# Substitutions in a minibinder against a DUF3168 protein

Our target is a DUF3168 domain-containing protein from Heliobacteriaceae.

Target sequence: MSITELIAVLKQTAPFTYFANTFPPLAGDCAAVQLTGGGEASLKANISRPALQILIRASDPAVAEKKATDLHQALHGKRNFDVGTTHVIFCAAAQSGPLFLGLDENNRSVYSLNFTLITEEA

Starting minibinder: DEDDEMWIMMLQFLVELARDAEDADDMRREFRRFMRRNARRMRASPEMRRDAREFRDIFDRLYPRMRRREARQ

Modelled complex:
Amino acid sequence: MSITELIAVLKQTAPFTYFANTFPPLAGDCAAVQLTGGGEASLKANISRPALQILIRASDPAVAEKKATDLHQALHGKRNFDVGTTHVIFCAAAQSGPLFLGLDENNRSVYSLNFTLITEEA
Amino acid sequence: DEDDEMWIMMLQFLVELARDAEDADDMRREFRRFMRRNARRMRASPEMRRDAREFRDIFDRLYPRMRRREARQ
Repeated sequence: MSITELIAVLKQTAPFTYFANTFPPLAGDCAAVQLTGGGEASLKANISRPALQILIRASDPAVAEKKATDLHQALHGKRNFDVGTTHVIFCAAAQSGPLFLGLDENNRSVYSLNFTLITEEA
Repeated sequence: DEDDEMWIMMLQFLVELARDAEDADDMRREFRRFMRRNARRMRASPEMRRDAREFRDIFDRLYPRMRRREARQ
């Protein structure tokens, strides 16, 4: 699956502004999405375990916490959904809830969501 | 939550099996061993039984892919 395809699914799951990999300097409230791992790309039967990180940033601390919580609840334990041609069998959060990382250089609240995906390619 | 822990363990096993199996016969042998070892837990509740069926269904998709790749060698 591509990060663009994953962002399309995230937008349908929880409306927000999503960027690949990093926060742009001038964007307001937004999320940055990183897809890593699945480093066993040579798996013989097309099943993988990629890691997904979503960073949520917002100037209002209540907005940041609410968005992070809502997205965590929507994704944790989600089964059997598609991202492009990739089938996601299961999505499991690494923590019981969003992880507060502190404030950025412009005093915006930042939360981290971390998931393990189990995926199958067509 | 306890069901989710078993479910993720089963799925992680499949990922590792697909990575580590020497060939399709080894893959099937290790899958059967895992099923025997965990049989009681897999029958412990209706949710576990449903997960075990899905787990077997996933293996049944993976195994022929492994055999097809061997045949292309």

The structures and binding effects that follow are all computed rather than measured, and they may be mistaken.

## Trp7Tyr + Met66Ala

We begin with two substitutions. Trp7, on the binder's first helix, lies against the target's Arg79 and Phe90, while Met66, on its third helix, rests on the target's Lys44. When Trp7Tyr + Met66Ala is modeled, it appears to impair binding severely, and the starting design remains our best so far, the incumbent. No reliable bound arrangement emerges. Both side chains shrink, so lost packing is a reasonable guess, but this mutant cannot separate their effects.

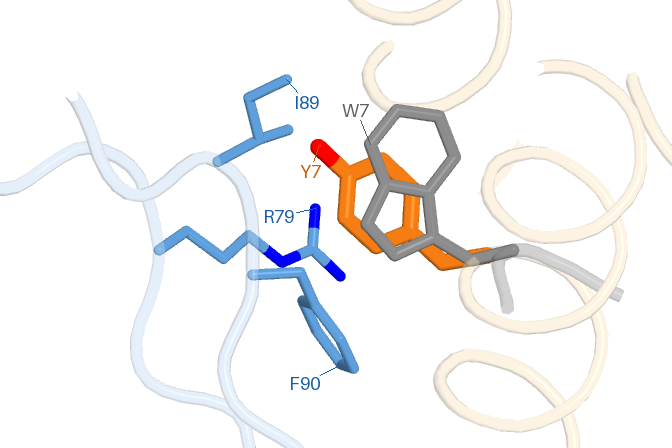
Here is Trp7Tyr, with the old side chain gray, the new one orange, and the target's Arg79, Ile89 and Phe90 blue. The close-ups each come from a single predicted structure, whose polar contacts are dashed; the discussion ignores those that don't recur across predictions.

## Arg61His

Arg61, on helix 3, forms a salt bridge with the target's Glu120. After Arg61His, the predicted interface is much less stable, so we keep arginine. The binder cannot be placed with confidence. Histidine is shorter and mostly uncharged at neutral pH, and probably cannot sustain the bridge.

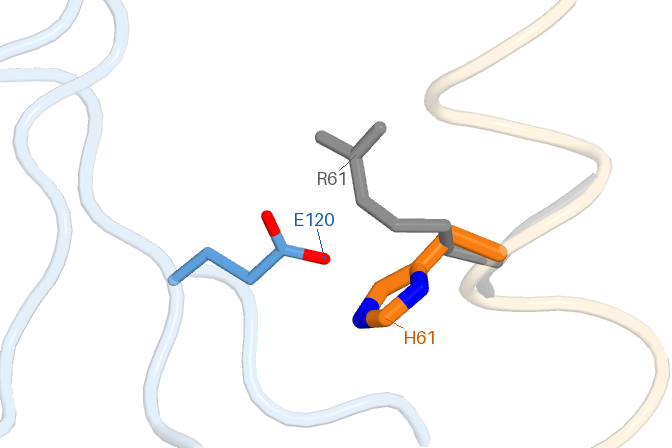
Arg61His is laid onto the incumbent's pose, with the target's Glu120.

## Leu62Trp

Next door, the binder's Leu62 touches the target's Ala45 and Ile47. The Leu62Trp mutant's predicted affinity is roughly maintained, and the incumbent stays.

Tryptophan keeps Ile47, trades Ala45 for the target's Ile89 and hydrogen-bonds to its Glu120. Elsewhere, new hydrogen bonds reach the target's backbone, but the binder's Leu11, Val15 and Arg65 each lose some packing. The large ring seems to fit, with gains and losses that cancel.

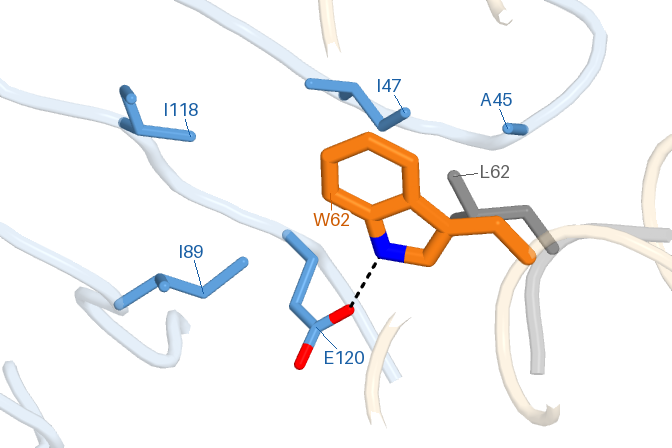
Leu62Trp appears among the target's Ala45, Ile47, Ile89, Ile118 and Glu120.

## Ala18Pro

Ala18, on helix 1, only grazes the target's Lys44, Ala45 and Ile47. Relative to the incumbent, Ala18Pro greatly weakens the predicted association and is dropped. We get no trustworthy complex. Proline lacks the backbone NH that a helix uses for hydrogen bonding, so it may distort this stretch, or there may simply be little room here.

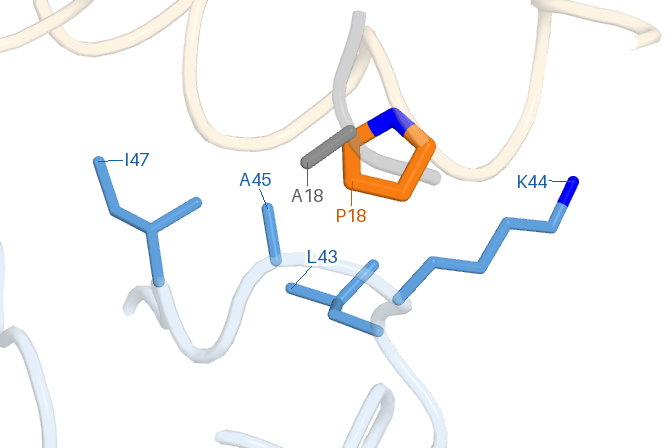
Ala18Pro is overlaid on the incumbent's pose, beside the target's Leu43, Lys44, Ala45 and Ile47.

## Ile8Met + Arg19Val

On helix 1, Ile8 sits against the target's Phe90, and Arg19 against its Glu40 and Leu43. What we model here is Ile8Met + Arg19Val, and it appears to impair binding badly, so the pair is set aside. The binding geometry is unresolved. Valine is short and a poor helix former, which makes it a suspect, though either substitution could be responsible.

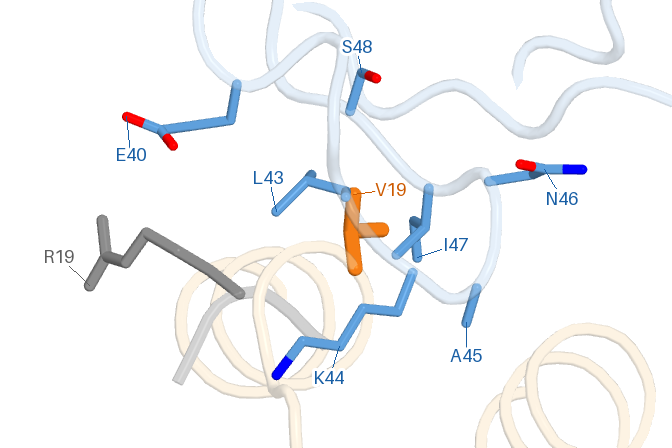
Arg19Val is placed on the incumbent's pose, with the target's Glu40 and its stretch from Leu43 to Ser48.

## Asp4Ala

Asp4, early in helix 1, makes a salt bridge with the target's Arg79 and touches its Phe90. The modeled interface after Asp4Ala is plausibly more stable, and this mutant becomes the incumbent.

Alanine gives up the bridge and only brushes Phe90, while the binder's distant Arg69 gains contact with the target's Leu43. Those contacts hardly explain the gain. Alanine favors a helix more than aspartate does, and the bridge may be dispensable because the binder's Asp51 and Glu54 also pair with Arg79.

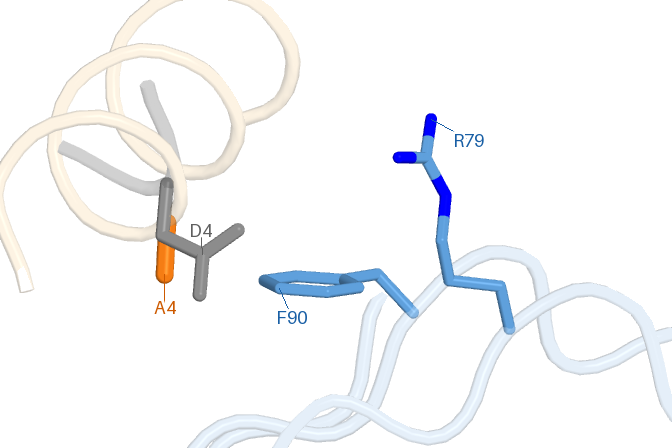
Asp4Ala is shown with the target's Arg79 and Phe90.

## Met66Ala

Now we take Met66Ala alone, at the helix 3 position that leans on the target's Lys44. The mutant's predicted affinity falls sharply, and methionine stays. No dependable pose is found. Methionine presumably covers the hydrocarbon stretch of the lysine, which alanine cannot reach. That loss could account for Trp7Tyr + Met66Ala, leaving the effect of tyrosine unknown.

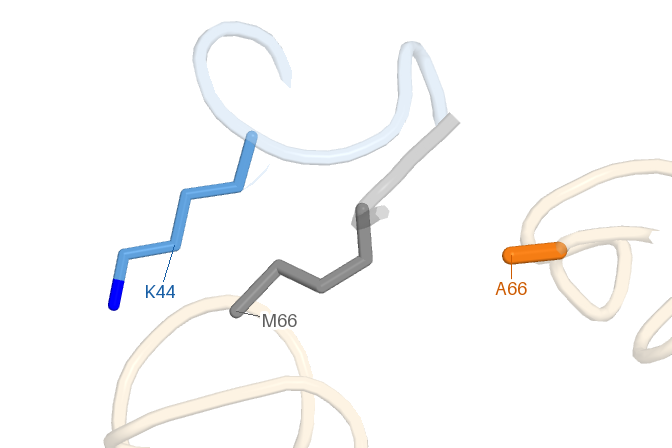
Met66Ala is superimposed on the incumbent's pose, with the target's Lys44.

## Arg61Lys

Arg61Lys puts another positive side chain where helix 3 bridges to the target's Glu120. Compared with the incumbent, it weakens the computed association drastically and is not kept. The binder's placement is again uncertain. Together with histidine, this suggests that charge alone is insufficient: arginine's reach and its flat, hydrogen-bonding guanidinium group may both matter.

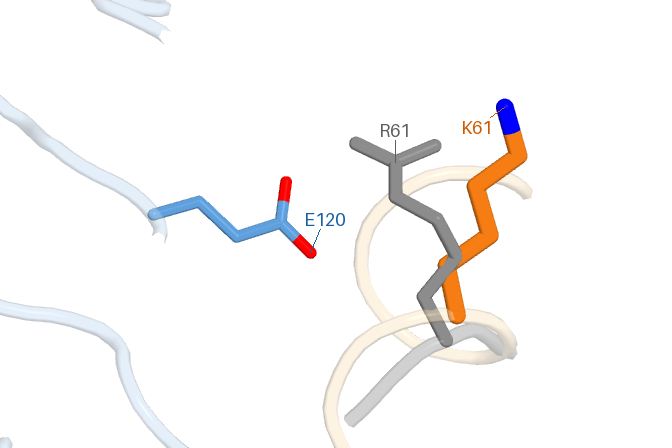
Arg61Lys is laid onto the incumbent's pose, beside the target's Glu120.

## Ala4Tyr + Leu14Glu

These helix 1 residues make only glancing contact, Ala4 with the target's Phe90 and Leu14 with its Ile47. Modeled together, Ala4Tyr + Leu14Glu appears to damage binding heavily, and neither goes forward. There is no credible complex to inspect. Glutamate may bring an unpaired charge near a hydrophobic surface, or tyrosine may crowd Phe90, and we cannot tell which.

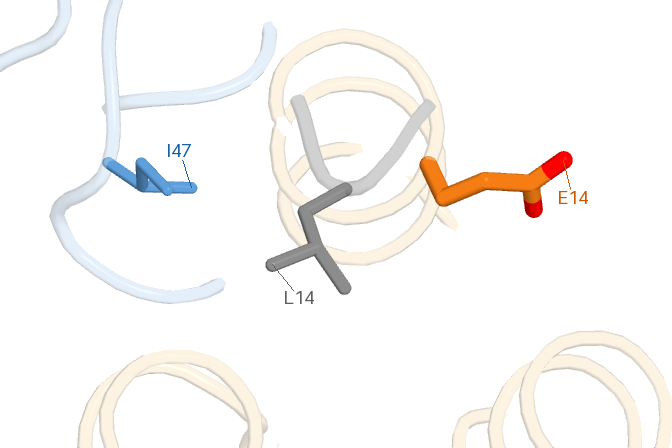
Leu14Glu is drawn with the target's Ile47.

## Arg19Glu

In the current incumbent, Arg19 on helix 1 touches the target's Glu40 and Ala41, makes a backbone hydrogen bond to its Lys44, and sits near the like charge of its Arg49. After Arg19Glu, the predicted interface is far less stable, so arginine remains.

Glutamate does form a salt bridge with Arg49 and keeps the backbone bond. But the contacts with Glu40 and Ala41 vanish, and the binder's Ile8 and Arg65 lose packing too. Those losses apparently outweigh an attractive charge pair.

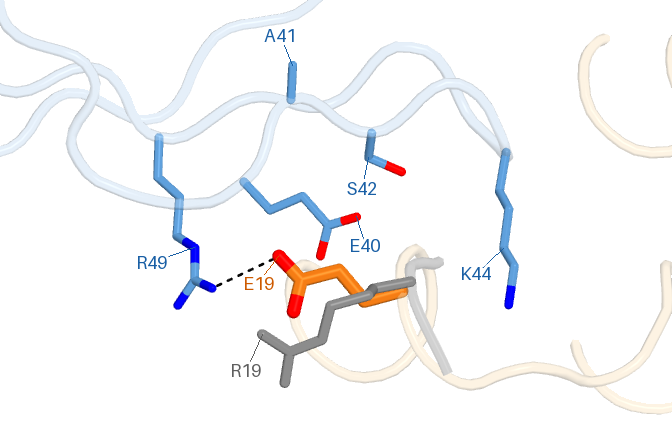
Arg19Glu appears with the target's Glu40, Ala41, Ser42, Lys44 and Arg49.

## Glu2Asp + Ile8Met

On helix 1, Glu2 has no lasting contact with the target, while Ile8 now touches the target's Phe90 and Ile118. The predicted affinity of Glu2Asp + Ile8Met increases, and both substitutions join the incumbent.

Asp2 remains unengaged. Met8 keeps the old partners and extends to the target's Ala92 and Thr116. A flexible hydrophobic chain spreading across these strands is an appealing explanation, though neither substitution is tested alone. The result also shifts suspicion toward valine in Ile8Met + Arg19Val.

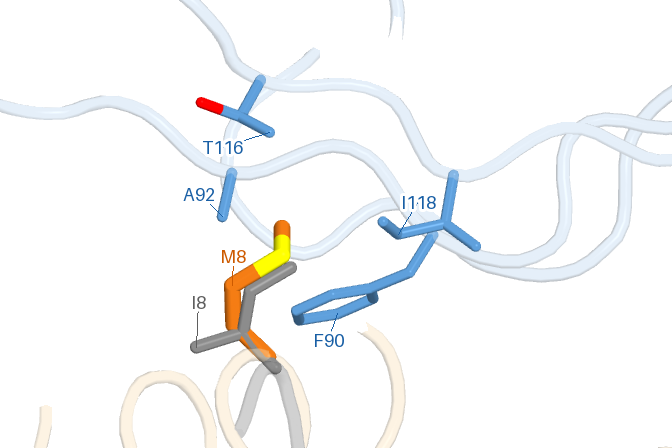
Ile8Met is shown with the target's Phe90, Ala92, Thr116 and Ile118.

## Val15Thr

Val15, on helix 1, nestles among the target's Ile47, Ser48, Arg49 and Ile118. Against the incumbent, Val15Thr greatly weakens the modeled association, and we retain valine. The new contacts cannot be assigned reliably. Threonine has almost the same shape but exchanges a methyl for a hydroxyl, so the likely cost is burying a polar group beside the isoleucines.

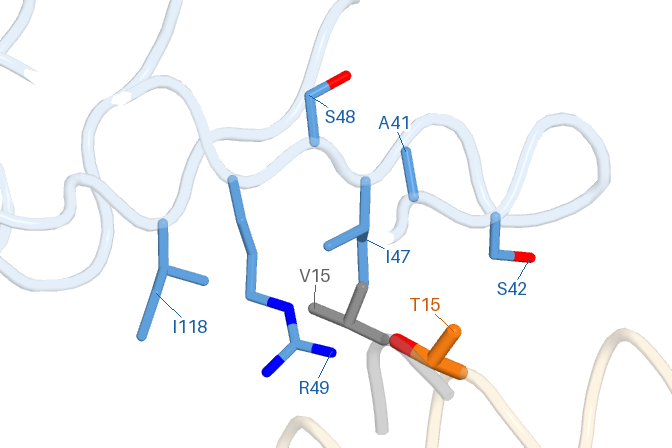
Val15Thr is drawn with target residues including Ile47, Ser48, Arg49 and Ile118.

## Ala18Ile

We return to Ala18 on helix 1, which skims the target's Lys44, Ala45 and Ile47. This time the model carries Ala18Ile, which appears to impair binding severely and is discarded. No convincing docking results. Isoleucine keeps the backbone NH that proline lacks, so a shared explanation may be tight space, although both also suit a helix less well than alanine.

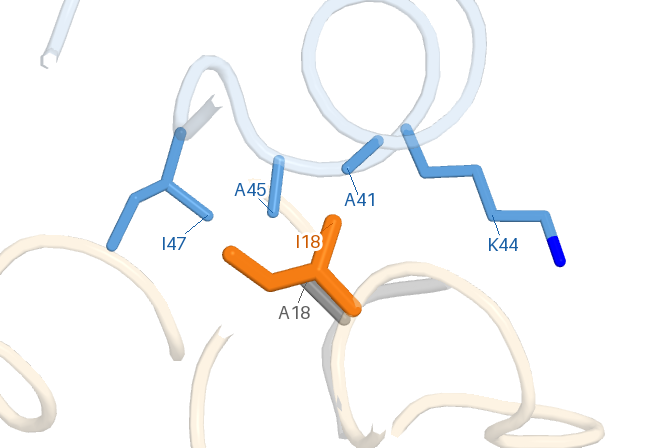
Ala18Ile is overlaid on the incumbent's pose, with the target's Ala41, Lys44, Ala45 and Ile47.

## Glu5Arg

Glu5, on helix 1, makes no persistent contact with the target. After the charge reversal Glu5Arg, the computed interface is plausibly more stable, and we have a new incumbent.

Arg5 finds no steady partner either, but the binder's Asp1 gains a hydrogen bond to the target's His76. The effect looks indirect. Perhaps a positive charge eases repulsion within the binder's very acidic N-terminus and helps it settle.

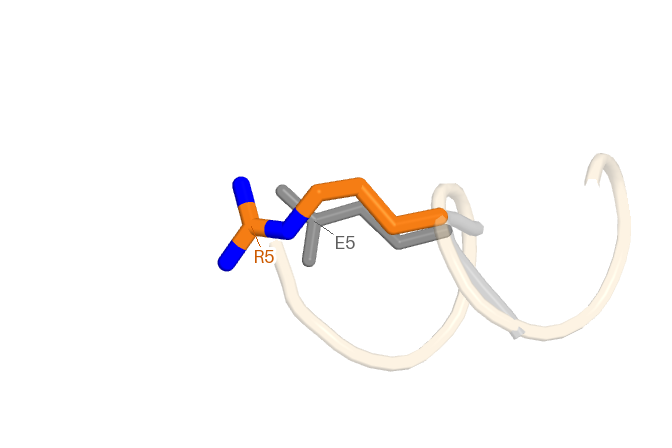
Glu5Arg is shown alone, with no target residue near enough to draw.

## Gln12Phe

Gln12, on helix 1, lies along the target's Arg49. The Gln12Phe mutant's predicted affinity decreases, so glutamine stays. The ring still touches Arg49 and adds the target's Thr116 and Ile118, so the contacts do not explain the decline. A polar side chain may simply suit this charged neighborhood better.

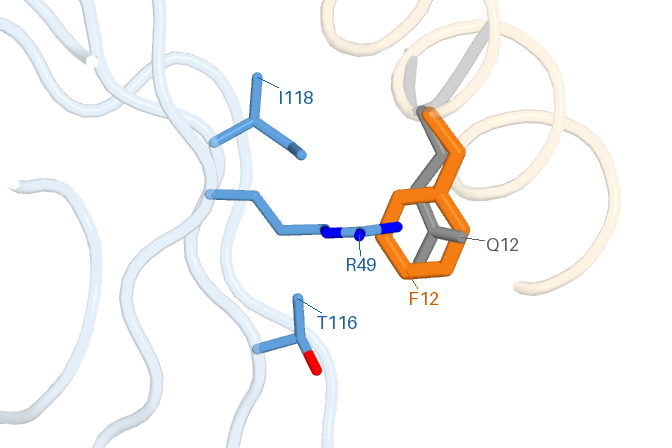
Gln12Phe appears with the target's Arg49, Thr116 and Ile118.

## Glu54Met

Glu54, on helix 3, forms a salt bridge with the target's Arg79 and a hydrogen bond with its Asn80. Relative to the incumbent, Glu54Met weakens the predicted association and is left behind.

Methionine makes no stable contact. The binder's Asp3 picks up Arg79, but its Asp1 and Arg65 let go of the target's His76 and Ala45, respectively. The replacement bridge seems unable to make up for the missing carboxylate.

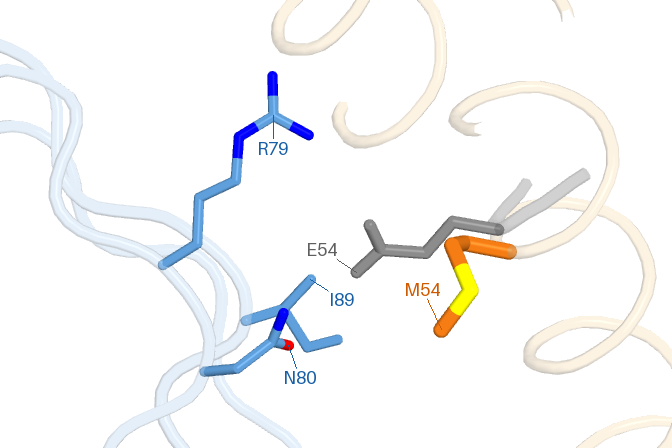
Glu54Met is drawn with the target's Arg79, Asn80 and Ile89.

## Glu16Asp + Met66Ala

Glu16, on helix 1, pairs with the charge of the target's Arg49, and Met66, on helix 3, covers its Lys44. In the model, Glu16Asp + Met66Ala appears to impair binding greatly, and the incumbent stands. The complex is poorly defined. Met66Ala was already very costly alone, so we learn little about the shorter acid.

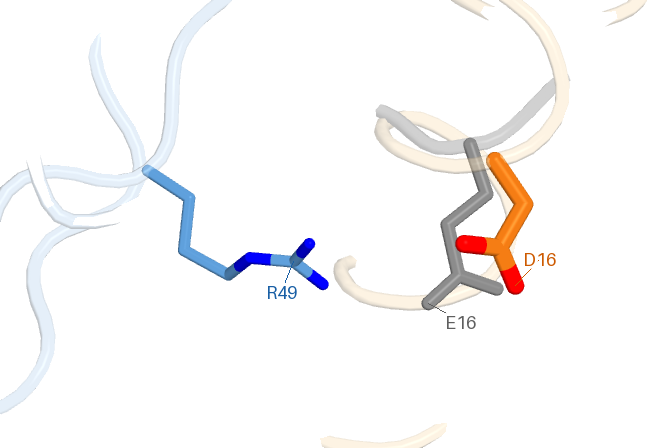
Glu16Asp is placed on the incumbent's pose, with the target's Arg49.

## Leu11Arg

Leu11, midway along helix 1, presses against the target's Ile89, Phe90 and Ile118. The interface after Leu11Arg is predicted to be far less stable, and leucine is kept. No clear binding mode survives. Arginine would probably have to bury its charge in a hydrophobic patch, giving up water with little in return.

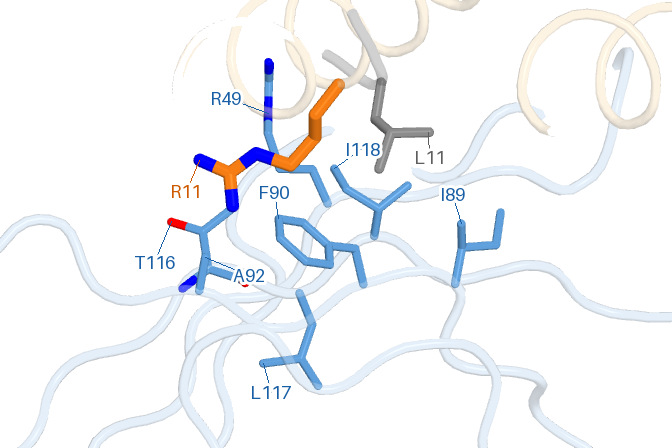
Leu11Arg is laid onto the incumbent's pose, among target residues including Ile89, Phe90 and Ile118.

## Glu54Phe + Leu62Phe

On helix 3, Glu54 bonds with the target's Arg79 and Asn80, while Leu62 meets its Ala45 and Ile47. The predicted affinity of Glu54Phe + Leu62Phe drops steeply, and the pair is rejected. We have no firm structure to read. Since position 62 tolerated tryptophan and position 54 fared worse without its acid, Glu54Phe is the likelier cause, but it is not isolated.

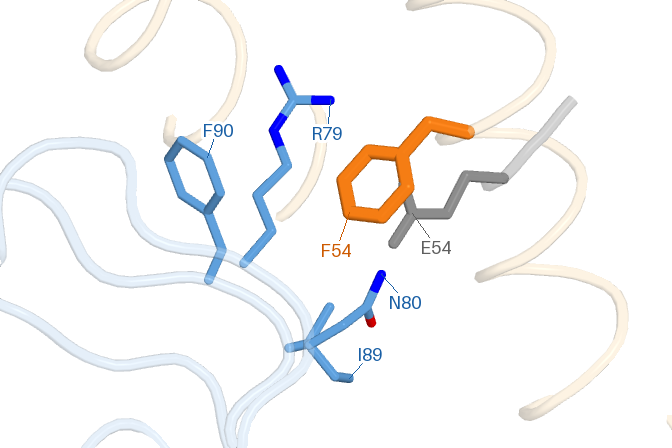
Glu54Phe is shown with the target's Arg79, Asn80, Ile89 and Phe90.

## Glu2Asp + Asp4Ala + Glu5Arg + Ile8Met

Our best design carries these four substitutions, all early in helix 1. It is predicted to bind far better than the starting design, and its interface is modeled with confidence.

Final sequence: DDDARMWMMMLQFLVELARDAEDADDMRREFRRFMRRNARRMRASPEMRRDAREFRDIFDRLYPRMRRREARQ

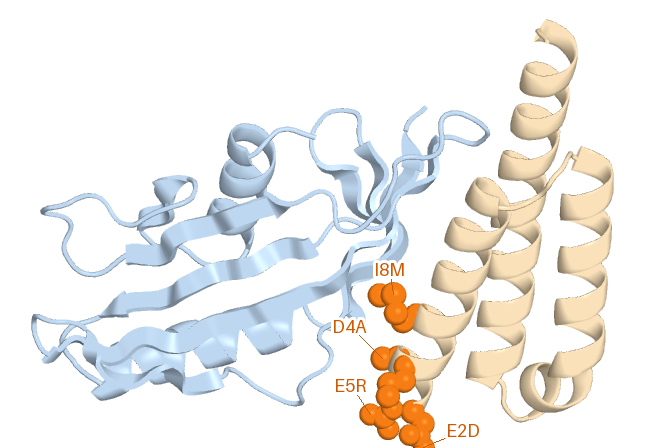
In the whole final complex, the target is pale blue, the binder pale orange, and the side chains that differ from the start are orange spheres.

So what does this target want? The predictions favor a hydrophobic face on helix 1, made of Trp7, Met8, Leu11 and Val15, laid across the target strands that bear Ile47, Ile89, Phe90 and Ile118. From helix 3, Ile58 and Leu62 extend that face, with room for tryptophan at 62, and the long Met66 covers the target's Lys44.

Around this core, they favor specific polar partners: the binder's Glu54 for the target's Arg79 and Asn80, and its Arg61 for the target's Glu120. The binder's Glu16, Asp51 and Arg65 also form salt bridges, though their individual worth is untested. On helix 1, the preference is for glutamine at 12, a small alanine at 18 and arginine at 19, and a less acidic N-terminus seems to help.

The predictions argue against putting charge or polarity at binder positions 11 and 15, bulk or proline at 18, and hydrophobic residues at 12 or 54. They also argue against shortening Met66 or replacing Arg61, even with lysine.